User: What surface does this nanobody cover on its target, a bacterial DUF2203 family protein?
Target sequence: MPRDALRWTIETAHAMLPEIRTRTAAAVSAAVRTLSERAGAEDSEHAAIDARLRAEIGRWTREMEALGVEVKGLWLVDFDNGSGYFCWKWPEEHLGWYHGYEDGFSGRVPIQ
Starting nanobody: EVQLVESGGGLVQAGGSLRLSCVASGIIFGDGIMAWYRQPPGNERDWVATILMEYTVYADSVKGRFTVSRDNAKNTLYLQMNSLEPEDTATYYCWDIDTDIWGQGTLVTVSS

In silico complex, binder last:
Amino acid sequence: MPRDALRWTIETAHAMLPEIRTRTAAAVSAAVRTLSERAGAEDSEHAAIDARLRAEIGRWTREMEALGVEVKGLWLVDFDNGSGYFCWKWPEEHLGWYHGYEDGFSGRVPIQ
Amino acid sequence: EVQLVESGGGLVQAGGSLRLSCVASGIIFGDGIMAWYRQPPGNERDWVATILMEYTVYADSVKGRFTVSRDNAKNTLYLQMNSLEPEDTATYYCWDIDTDIWGQGTLVTVSS
């Protein structure tokens, strides 16, 4: 079946969240480390450091998409449940938010 | 569609202060990677500062005088510029590194 046919339930999303949190924590740590290198870098190195930052974000994005979630921003993923999204953003410890297809992050509400 | 709009530029005497704003529309920025650049008249764009989440790094020439902050509720990135010098005269641009989108710029002129 195509990966884009995946639909999440609250139970399957909760079960996946630890893997998403672990991979996202690693990506955040790598990006922060790369960003800190700018402080001592010469102007000629800035483009290469920025390219590495974009590549690290791209790797994280592909890893999230491979898990079947949609990346909607940094470090923000949505689990499509067929009528809207369960929404998670680093460093949230739990999956606690939901929004409709038209709403996005700022329109999310608590899952009851 | 995504747009970045800078404002707050103007004429200021040396030693003065300005606060620039960069308002994003079309998408909601959370803790993404954004930067300030400046282009002095007749010169290339120079890096000023980069922010990722709560982490900030600054070019040596502005460290201690400039502060970057972000208000995610307003999708706004700020640059507080203190102790301005004539060498700070430039058009200031914000850049969303993740999407590679630039604003139109805002002119800051520092007179001696």

Advisor: It covers a largely helical face, with greasy patches around target Val32, Leu35, Leu53 and Ile57 and charges at Arg38, Asp50 and Arg54. Beside these lie the target's Leu74–Trp75 loop and Lys89 on a strand. All structures and outcomes here are computed, with no experimental check.

Numbering runs sequentially along each chain, without an antibody scheme. Mutations are always in the binder, and each variant is compared with the parent sequence, the best design so far.

User: What's the likely effect of p.Gly32Thr with p.Val57Gly? Gly32 grazes target Leu74, and Val57 in CDR2 rests on target Leu35 and Arg38.

Advisor: Likely a large loss in binding, with no reliable pose. Glycine removes the side chain covering Leu35 and may loosen the backbone, though the threonine could contribute too.

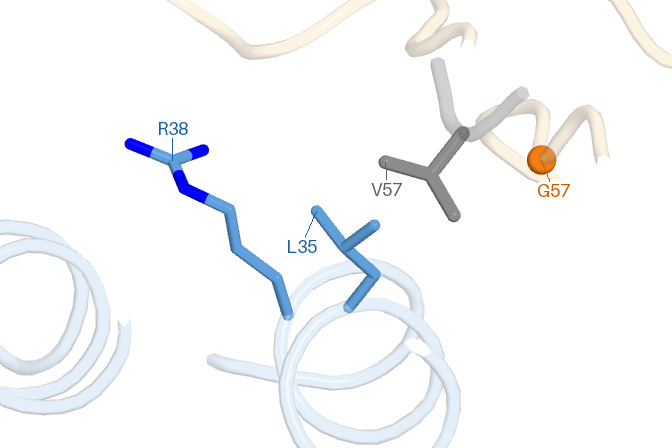
Close-up of p.Val57Gly by target Leu35 and Arg38, with the old side chain gray, the new one orange and target residues blue. The close-ups each come from a single predicted structure, whose polar contacts are dashed; a bond that most other predictions lack is treated as absent in the text.

User: What verdict would you give p.Asp31Thr with p.Asp98Asn? Asp31 in CDR1 brushes target Leu74, Trp75, Lys89 and Trp90, while Asp98 in CDR3 just reaches target Ile57.

Advisor: Unfavourable; predicted binding goes down, and the placement becomes uncertain. Two negative charges disappear, but such faint contacts don't explain the loss.

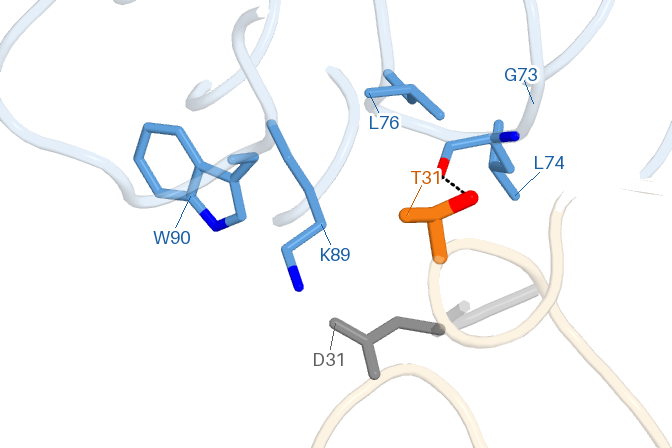
Close-up of p.Asp31Thr by target Leu74 and Lys89.

User: Might p.Leu52Asp with p.Met53Pro make a weaker binder? In CDR2, Leu52 sits against target Ala31, Val32 and Leu35, and Met53 against target Val28 and Trp75.

Advisor: Yes, much weaker in the prediction, with no dependable pose. Burying aspartate against a nonpolar patch is probably costly, and proline may distort the loop.

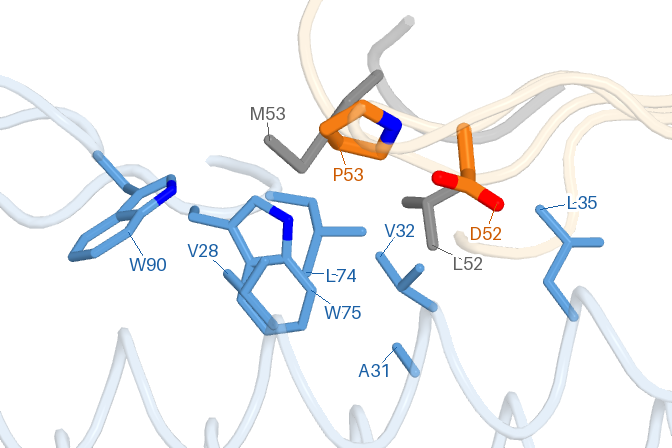
Overlay of p.Leu52Asp and p.Met53Pro on the parent's pose, by target Val32, Leu35 and Trp75.

User: Does p.Leu52Val with p.Tyr55Phe render the binder less effective? Leu52 covers that same patch, and Tyr55 leans on target Val32.

Advisor: Yes, far less effective by prediction, and its position is unresolved. Both changes look mild, but valine is shorter and branches near the backbone, so it may fit the patch poorly. The lost tyrosine hydroxyl could also matter.

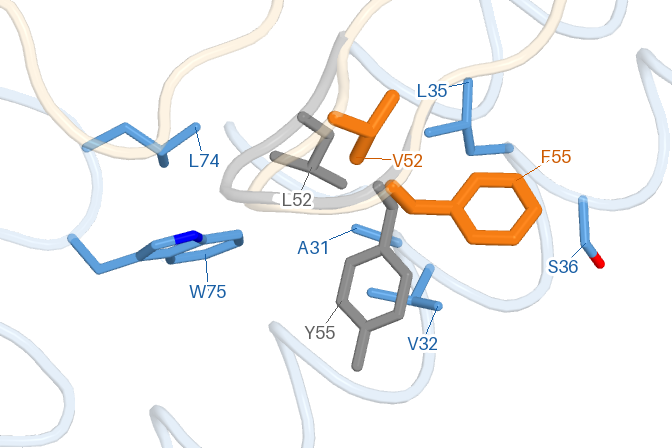
Overlay of p.Leu52Val and p.Tyr55Phe on the parent's pose, by target Ala31, Val32 and Leu35.

User: What's the likely effect of p.Asp31Pro with p.Tyr55Leu? Asp31 lies lightly against the target's Leu74 loop and Lys89, and Tyr55 against its Val32.

Advisor: Likely a large loss, again without a trustworthy pose. Proline restricts the backbone and lacks an amide hydrogen, which may not suit CDR1, but its effect can't be separated from the leucine's.

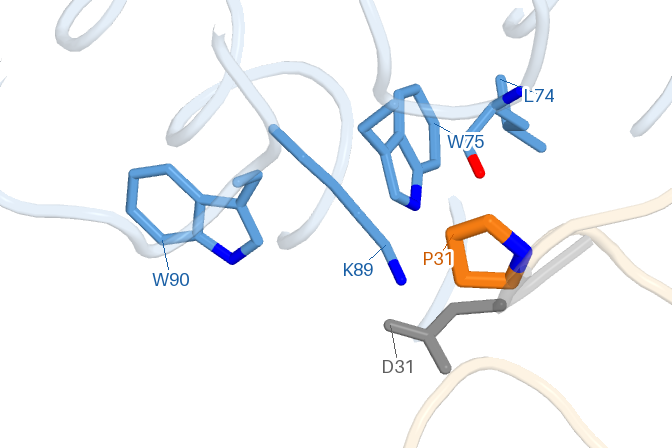
Close-up of p.Asp31Pro by target Leu74, Trp75 and Lys89.

User: What's your verdict on p.Gly32Pro with p.Ile97Thr? Gly32 skims target Leu74, while Ile97 in CDR3 lies against target Arg54 and makes a backbone hydrogen bond with it.

Advisor: Unfavourable; computed binding falls, and no clear pose emerges. Threonine offers less nonpolar surface to the arginine's long stem, and proline may strain CDR1. Either could be responsible.

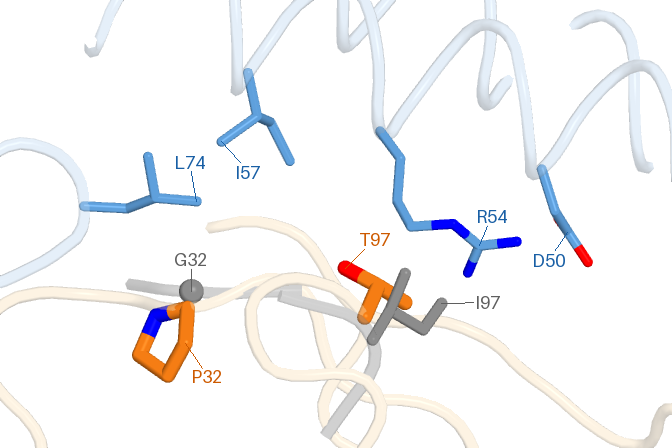
Close-up of p.Ile97Thr and p.Gly32Pro by target Arg54 and Leu74.

User: I wonder whether p.Tyr55Asn with p.Asp98Arg weakens binding. Tyr55 rests on target Val32, and Asp98 hardly reaches target Ile57.

Advisor: Not weaker; predicted to be stronger, in fact, so this becomes the parent sequence. Arg98 lies across target Ile57, Gly73 and Leu74, while Asn55 only brushes target Val32 and Leu35. Arginine's reach plausibly helps bridge the helix and loop, though neither mutation appears alone.

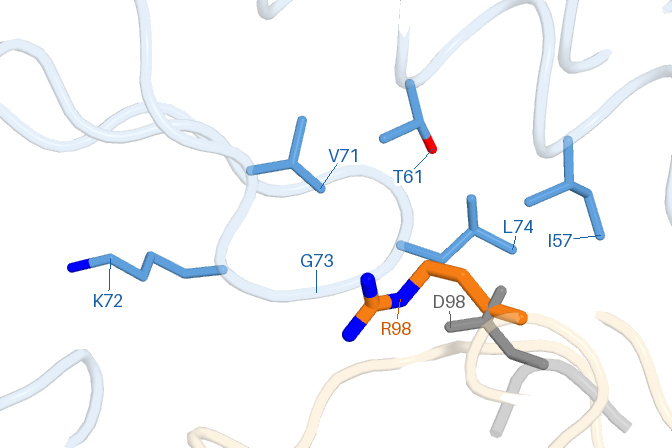
Close-up of p.Asp98Arg by target Ile57, Gly73 and Leu74.

User: Does p.Leu52Gln with p.Trp95Glu make it less effective? Leu52 contacts target Ala31, Val32 and Leu35, and Trp95 in CDR3 lies against target Arg54.

Advisor: Yes, the prediction is far less effective, with no settled pose. Glutamine puts a polar amide on a greasy patch. Glutamate could in principle pair with arginine, but it gives up tryptophan's broad packing surface.

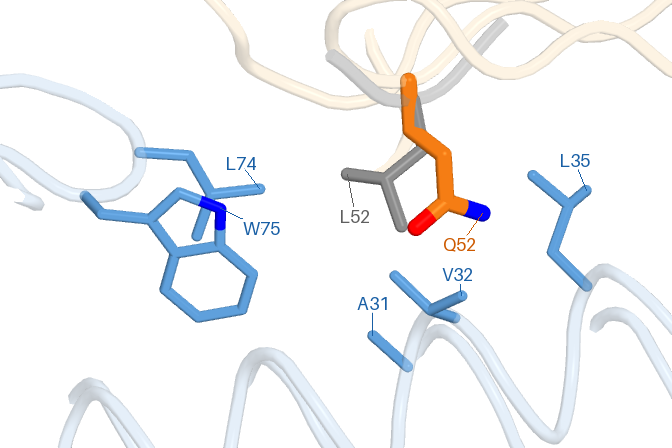
Overlay of p.Leu52Gln on the parent's pose, by target Ala31, Val32 and Leu35.

User: What's the likely effect of p.Phe29Val with p.Asp31Leu? Phe29 has no lasting target contact, and Asp31 now forms a salt bridge with target Lys89.

Advisor: Likely a gain in binding, and both are carried forward. Val29 also makes no lasting contact. Leu31 nestles against target Gly73, Leu74, Lys89 and Phe105, with a backbone-to-backbone hydrogen bond to Leu74. That fit seems to outweigh the salt bridge and the contacts lost by binder Leu52 and Arg98, although Val29 might help indirectly.

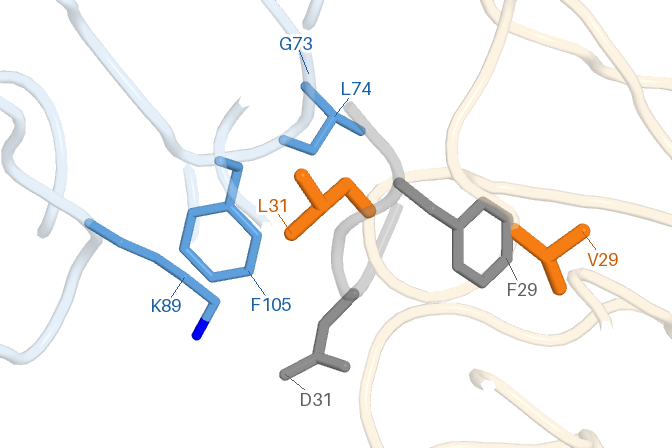
Close-up of p.Asp31Leu and p.Phe29Val with target Leu74, Lys89 and Phe105.

User: What verdict would you give p.Val57Ala with p.Arg98Asn? Val57 touches target Leu35 and Arg38, and Arg98 touches target Ile57 and Leu74.

Advisor: Strongly unfavourable; modelled binding drops sharply. Ala57 keeps only Leu35, Asn98 merely grazes target Arg54 and Ile57, and binder Ile97 stops packing against Arg54. Shortening both side chains probably leaves the interface underfilled, despite a new contact between binder Asn55 and target Val32.

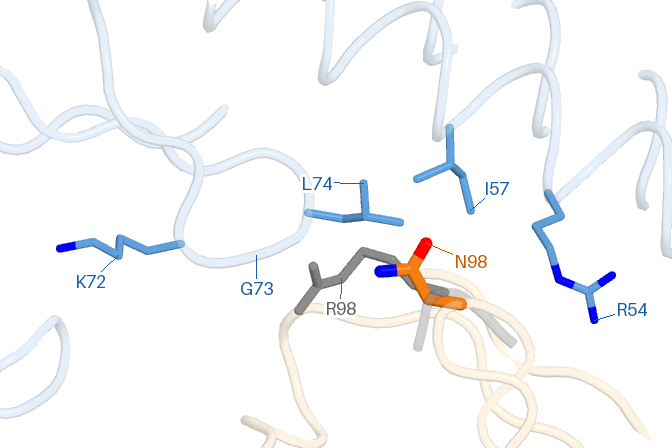
Close-up of p.Arg98Asn by target Arg54, Ile57 and Leu74.

User: Would p.Leu31Met with p.Met53Ile give a weaker binder? Leu31 sits between target Leu74, Lys89 and Phe105, and Met53 lies on target Val28 and Trp75.

Advisor: Yes, a weaker one is expected. Met31 keeps the backbone bond but shifts its packing from target Leu74 to Leu76, while Ile53 trades target Val28 for Leu74. Binder Leu52 even regains target Val32 and Leu35, so the contacts offer no clear explanation.

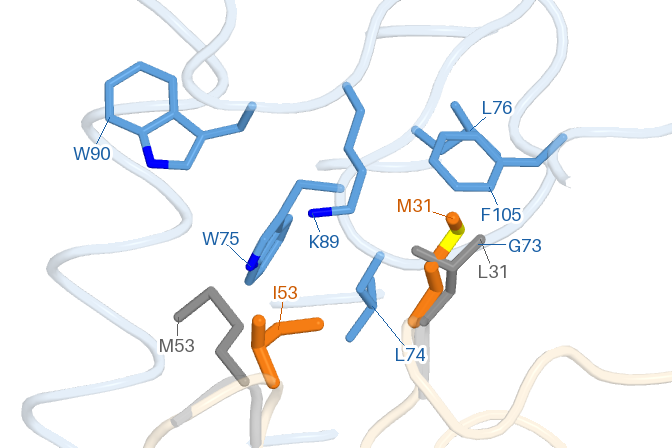
Close-up of p.Leu31Met and p.Met53Ile by target Leu74, Trp75 and Phe105.

User: Does p.Leu31Asn with p.Arg98Leu render it less effective? Leu31 has the contacts just described, and Arg98 spans target Ile57 and Leu74.

Advisor: No; about equally effective in the prediction, so the parent sequence stays. Asn31 loses target Phe105 but keeps the backbone bond to Leu74 and adds a hydrogen bond to Lys89. Leu98 retains target Ile57. With other contacts coming and going, polar bonding may be offsetting lost packing, and a charge at binder position 98 seems dispensable.

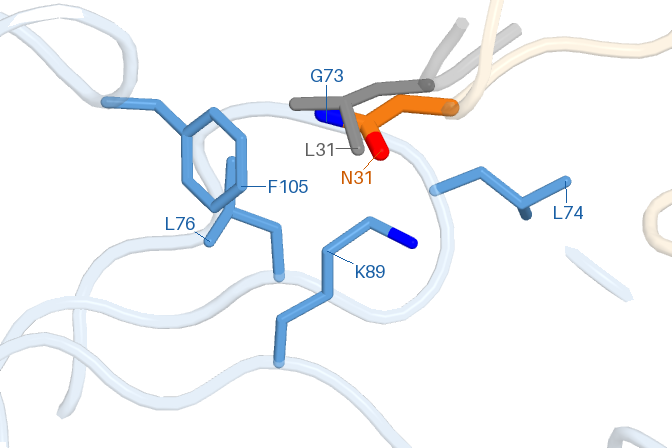
Close-up of p.Leu31Asn by target Leu74, Lys89 and Phe105.

User: What's the likely effect of p.Ile33Ser with p.Leu52Glu? Ile33 in CDR1 meets target Leu53, Ile57 and Leu74, and Leu52 now meets target Ala31 and Trp75.

Advisor: Likely a large loss, with no credible pose. Both mutations put polar groups against nonpolar surfaces, which probably means shedding water without gaining hydrogen-bond partners.

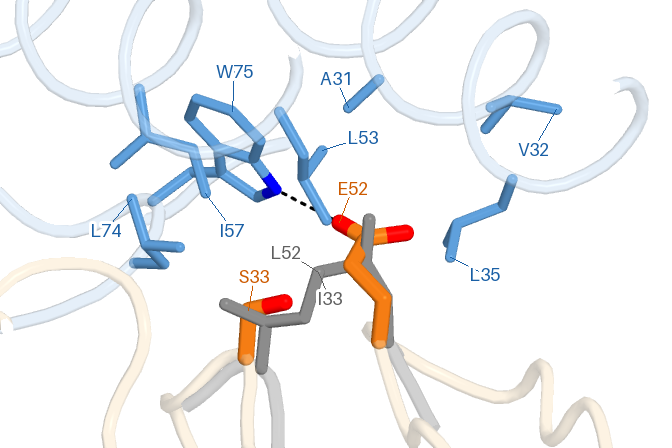
Overlay of p.Leu52Glu and p.Ile33Ser with target Ala31, Leu53, Ile57 and Trp75.

User: What's your verdict on p.Met53Asp with p.Ile97Phe? Met53 contacts target Val28 and Trp75, while Ile97 packs against target Arg54 and bonds to it through the backbone.

Advisor: Strongly favourable; predicted binding rises greatly, making this the parent sequence. Phe97 keeps the backbone bond and spreads over target Asp50, Leu53 and Arg54, while Asp53 hydrogen-bonds to target Trp75. Binder Tyr37 and Trp95 lose their contacts with Asp50. The ring probably covers the helix more fully, and aspartate suits tryptophan's ring NH, but their separate shares are unknown.

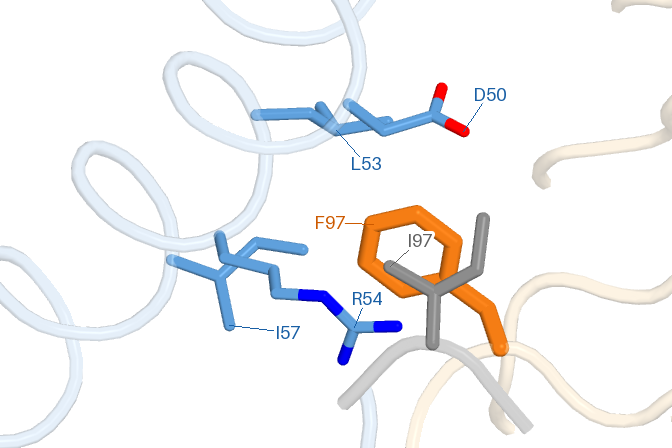
Close-up of p.Ile97Phe by target Asp50, Leu53 and Arg54.

User: I wonder whether p.Ile33Val with p.Val57Thr weakens it. Ile33 presses on target Leu53 and Leu74, and Val57 on target Leu35.

Advisor: Yes, it is modelled as much weaker. Val33 only skims target Leu53, Ile57 and Leu74, suggesting that one missing carbon loosens the fit. Thr57 still meets Leu35, but brings a hydroxyl to a greasy spot. A new salt bridge from binder Asp53 to target Lys89 doesn't compensate.

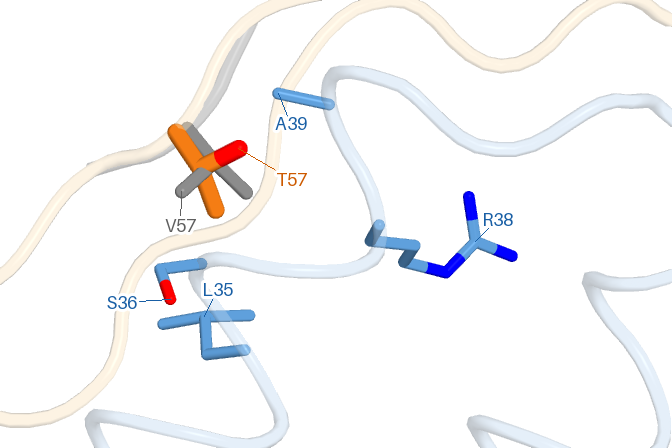
Close-up of p.Val57Thr by target Leu35 and Arg38.

User: Does p.Glu54Asp with p.Val57Leu make it less effective? Glu54 in CDR2 has no persistent target contact, and Val57 rests on target Leu35.

Advisor: Yes, less effective as computed. Asp54 likewise has no steady partner, while Leu57 reaches target Leu35, Ser36 and Ala39. Binder Trp47 loses target Arg38, Leu52 loses target Ala31, and binder Asp46 nears the like-charged target Asp43. The bulkier leucine may nudge the pose, though the Asp53 bridge to target Lys89 appears again.

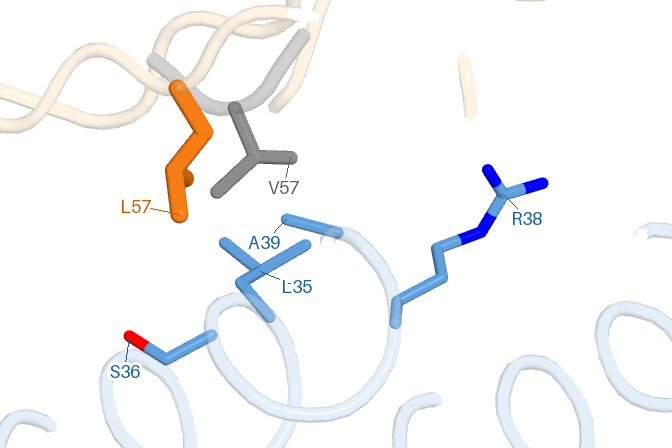
Close-up of p.Val57Leu by target Leu35, Ser36 and Ala39.

User: What's the likely effect of p.Gly32Thr with p.Val57Leu? Gly32 grazes target Leu74, and Val57 sits on target Leu35.

Advisor: Likely no real change, so the parent sequence stays. Thr32 still only grazes Leu74, and Leu57 makes the same contacts with much the same shifts around it. Those shifts therefore may not explain the previous loss, which could involve Asp54. Threonine's apparent tolerance here also suggests that Gly57 was the problem in the first variant.

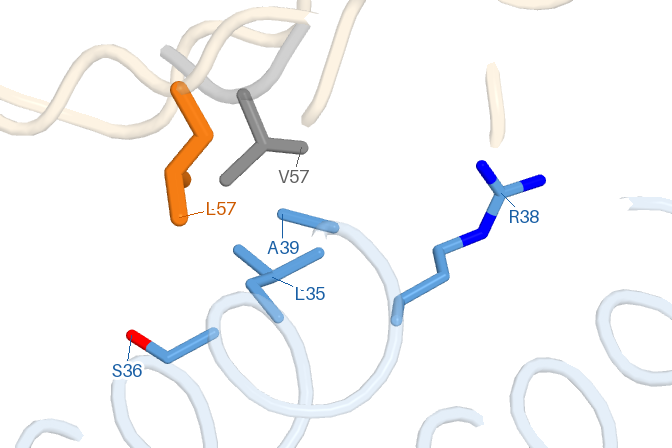
Close-up of p.Val57Leu by target Leu35, Arg38 and Ala39.

User: Which design is best overall, and what does this target want?

Advisor: The best carries p.Phe29Val, p.Asp31Leu, p.Met53Asp, p.Tyr55Asn, p.Ile97Phe and p.Asp98Arg. It is predicted to bind far better than the starting nanobody, with a confidently modelled interface.
Final sequence: EVQLVESGGGLVQAGGSLRLSCVASGIIVGLGIMAWYRQPPGNERDWVATILDENTVYADSVKGRFTVSRDNAKNTLYLQMNSLEPEDTATYYCWDFRTDIWGQGTLVTVSS

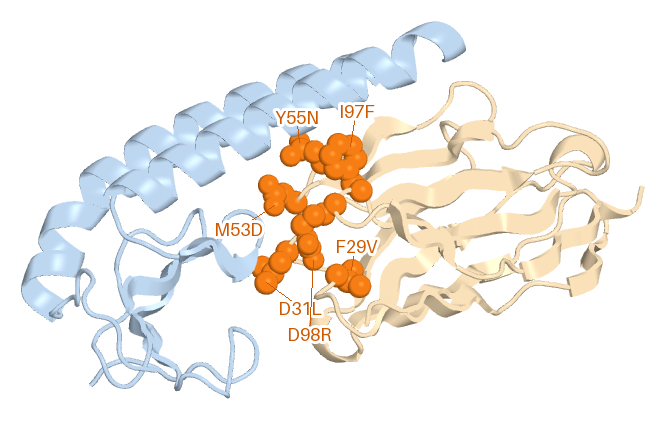
The whole final complex, with the target pale blue, the binder pale orange and side chains that differ from the start as orange spheres.

Since the mutations come in pairs, preferences at single positions are inferences. The predictions favor nonpolar coverage of the helices: binder Leu52 and Val57 around target Leu35, Ile33 on target Leu53 and Leu74, and an aromatic Phe97 across target Asp50, Leu53 and Arg54. Framework Tyr37 and Trp47 hold target Arg38 in the final model.

Toward the loop, they favor binder Leu31, or possibly asparagine, with a backbone bond to target Leu74, and Asp53 as a hydrogen-bond partner for target Trp75. Asparagine suits binder position 55, and arginine or leucine looks preferable to asparagine at 98.

They disfavor shorter or polar side chains at binder positions 33, 52 and 57, and prolines in the contacting loops. Extra bulk at 57 brings no predicted gain. Above all, they favor closely filled greasy patches with well-placed hydrogen bonds alongside.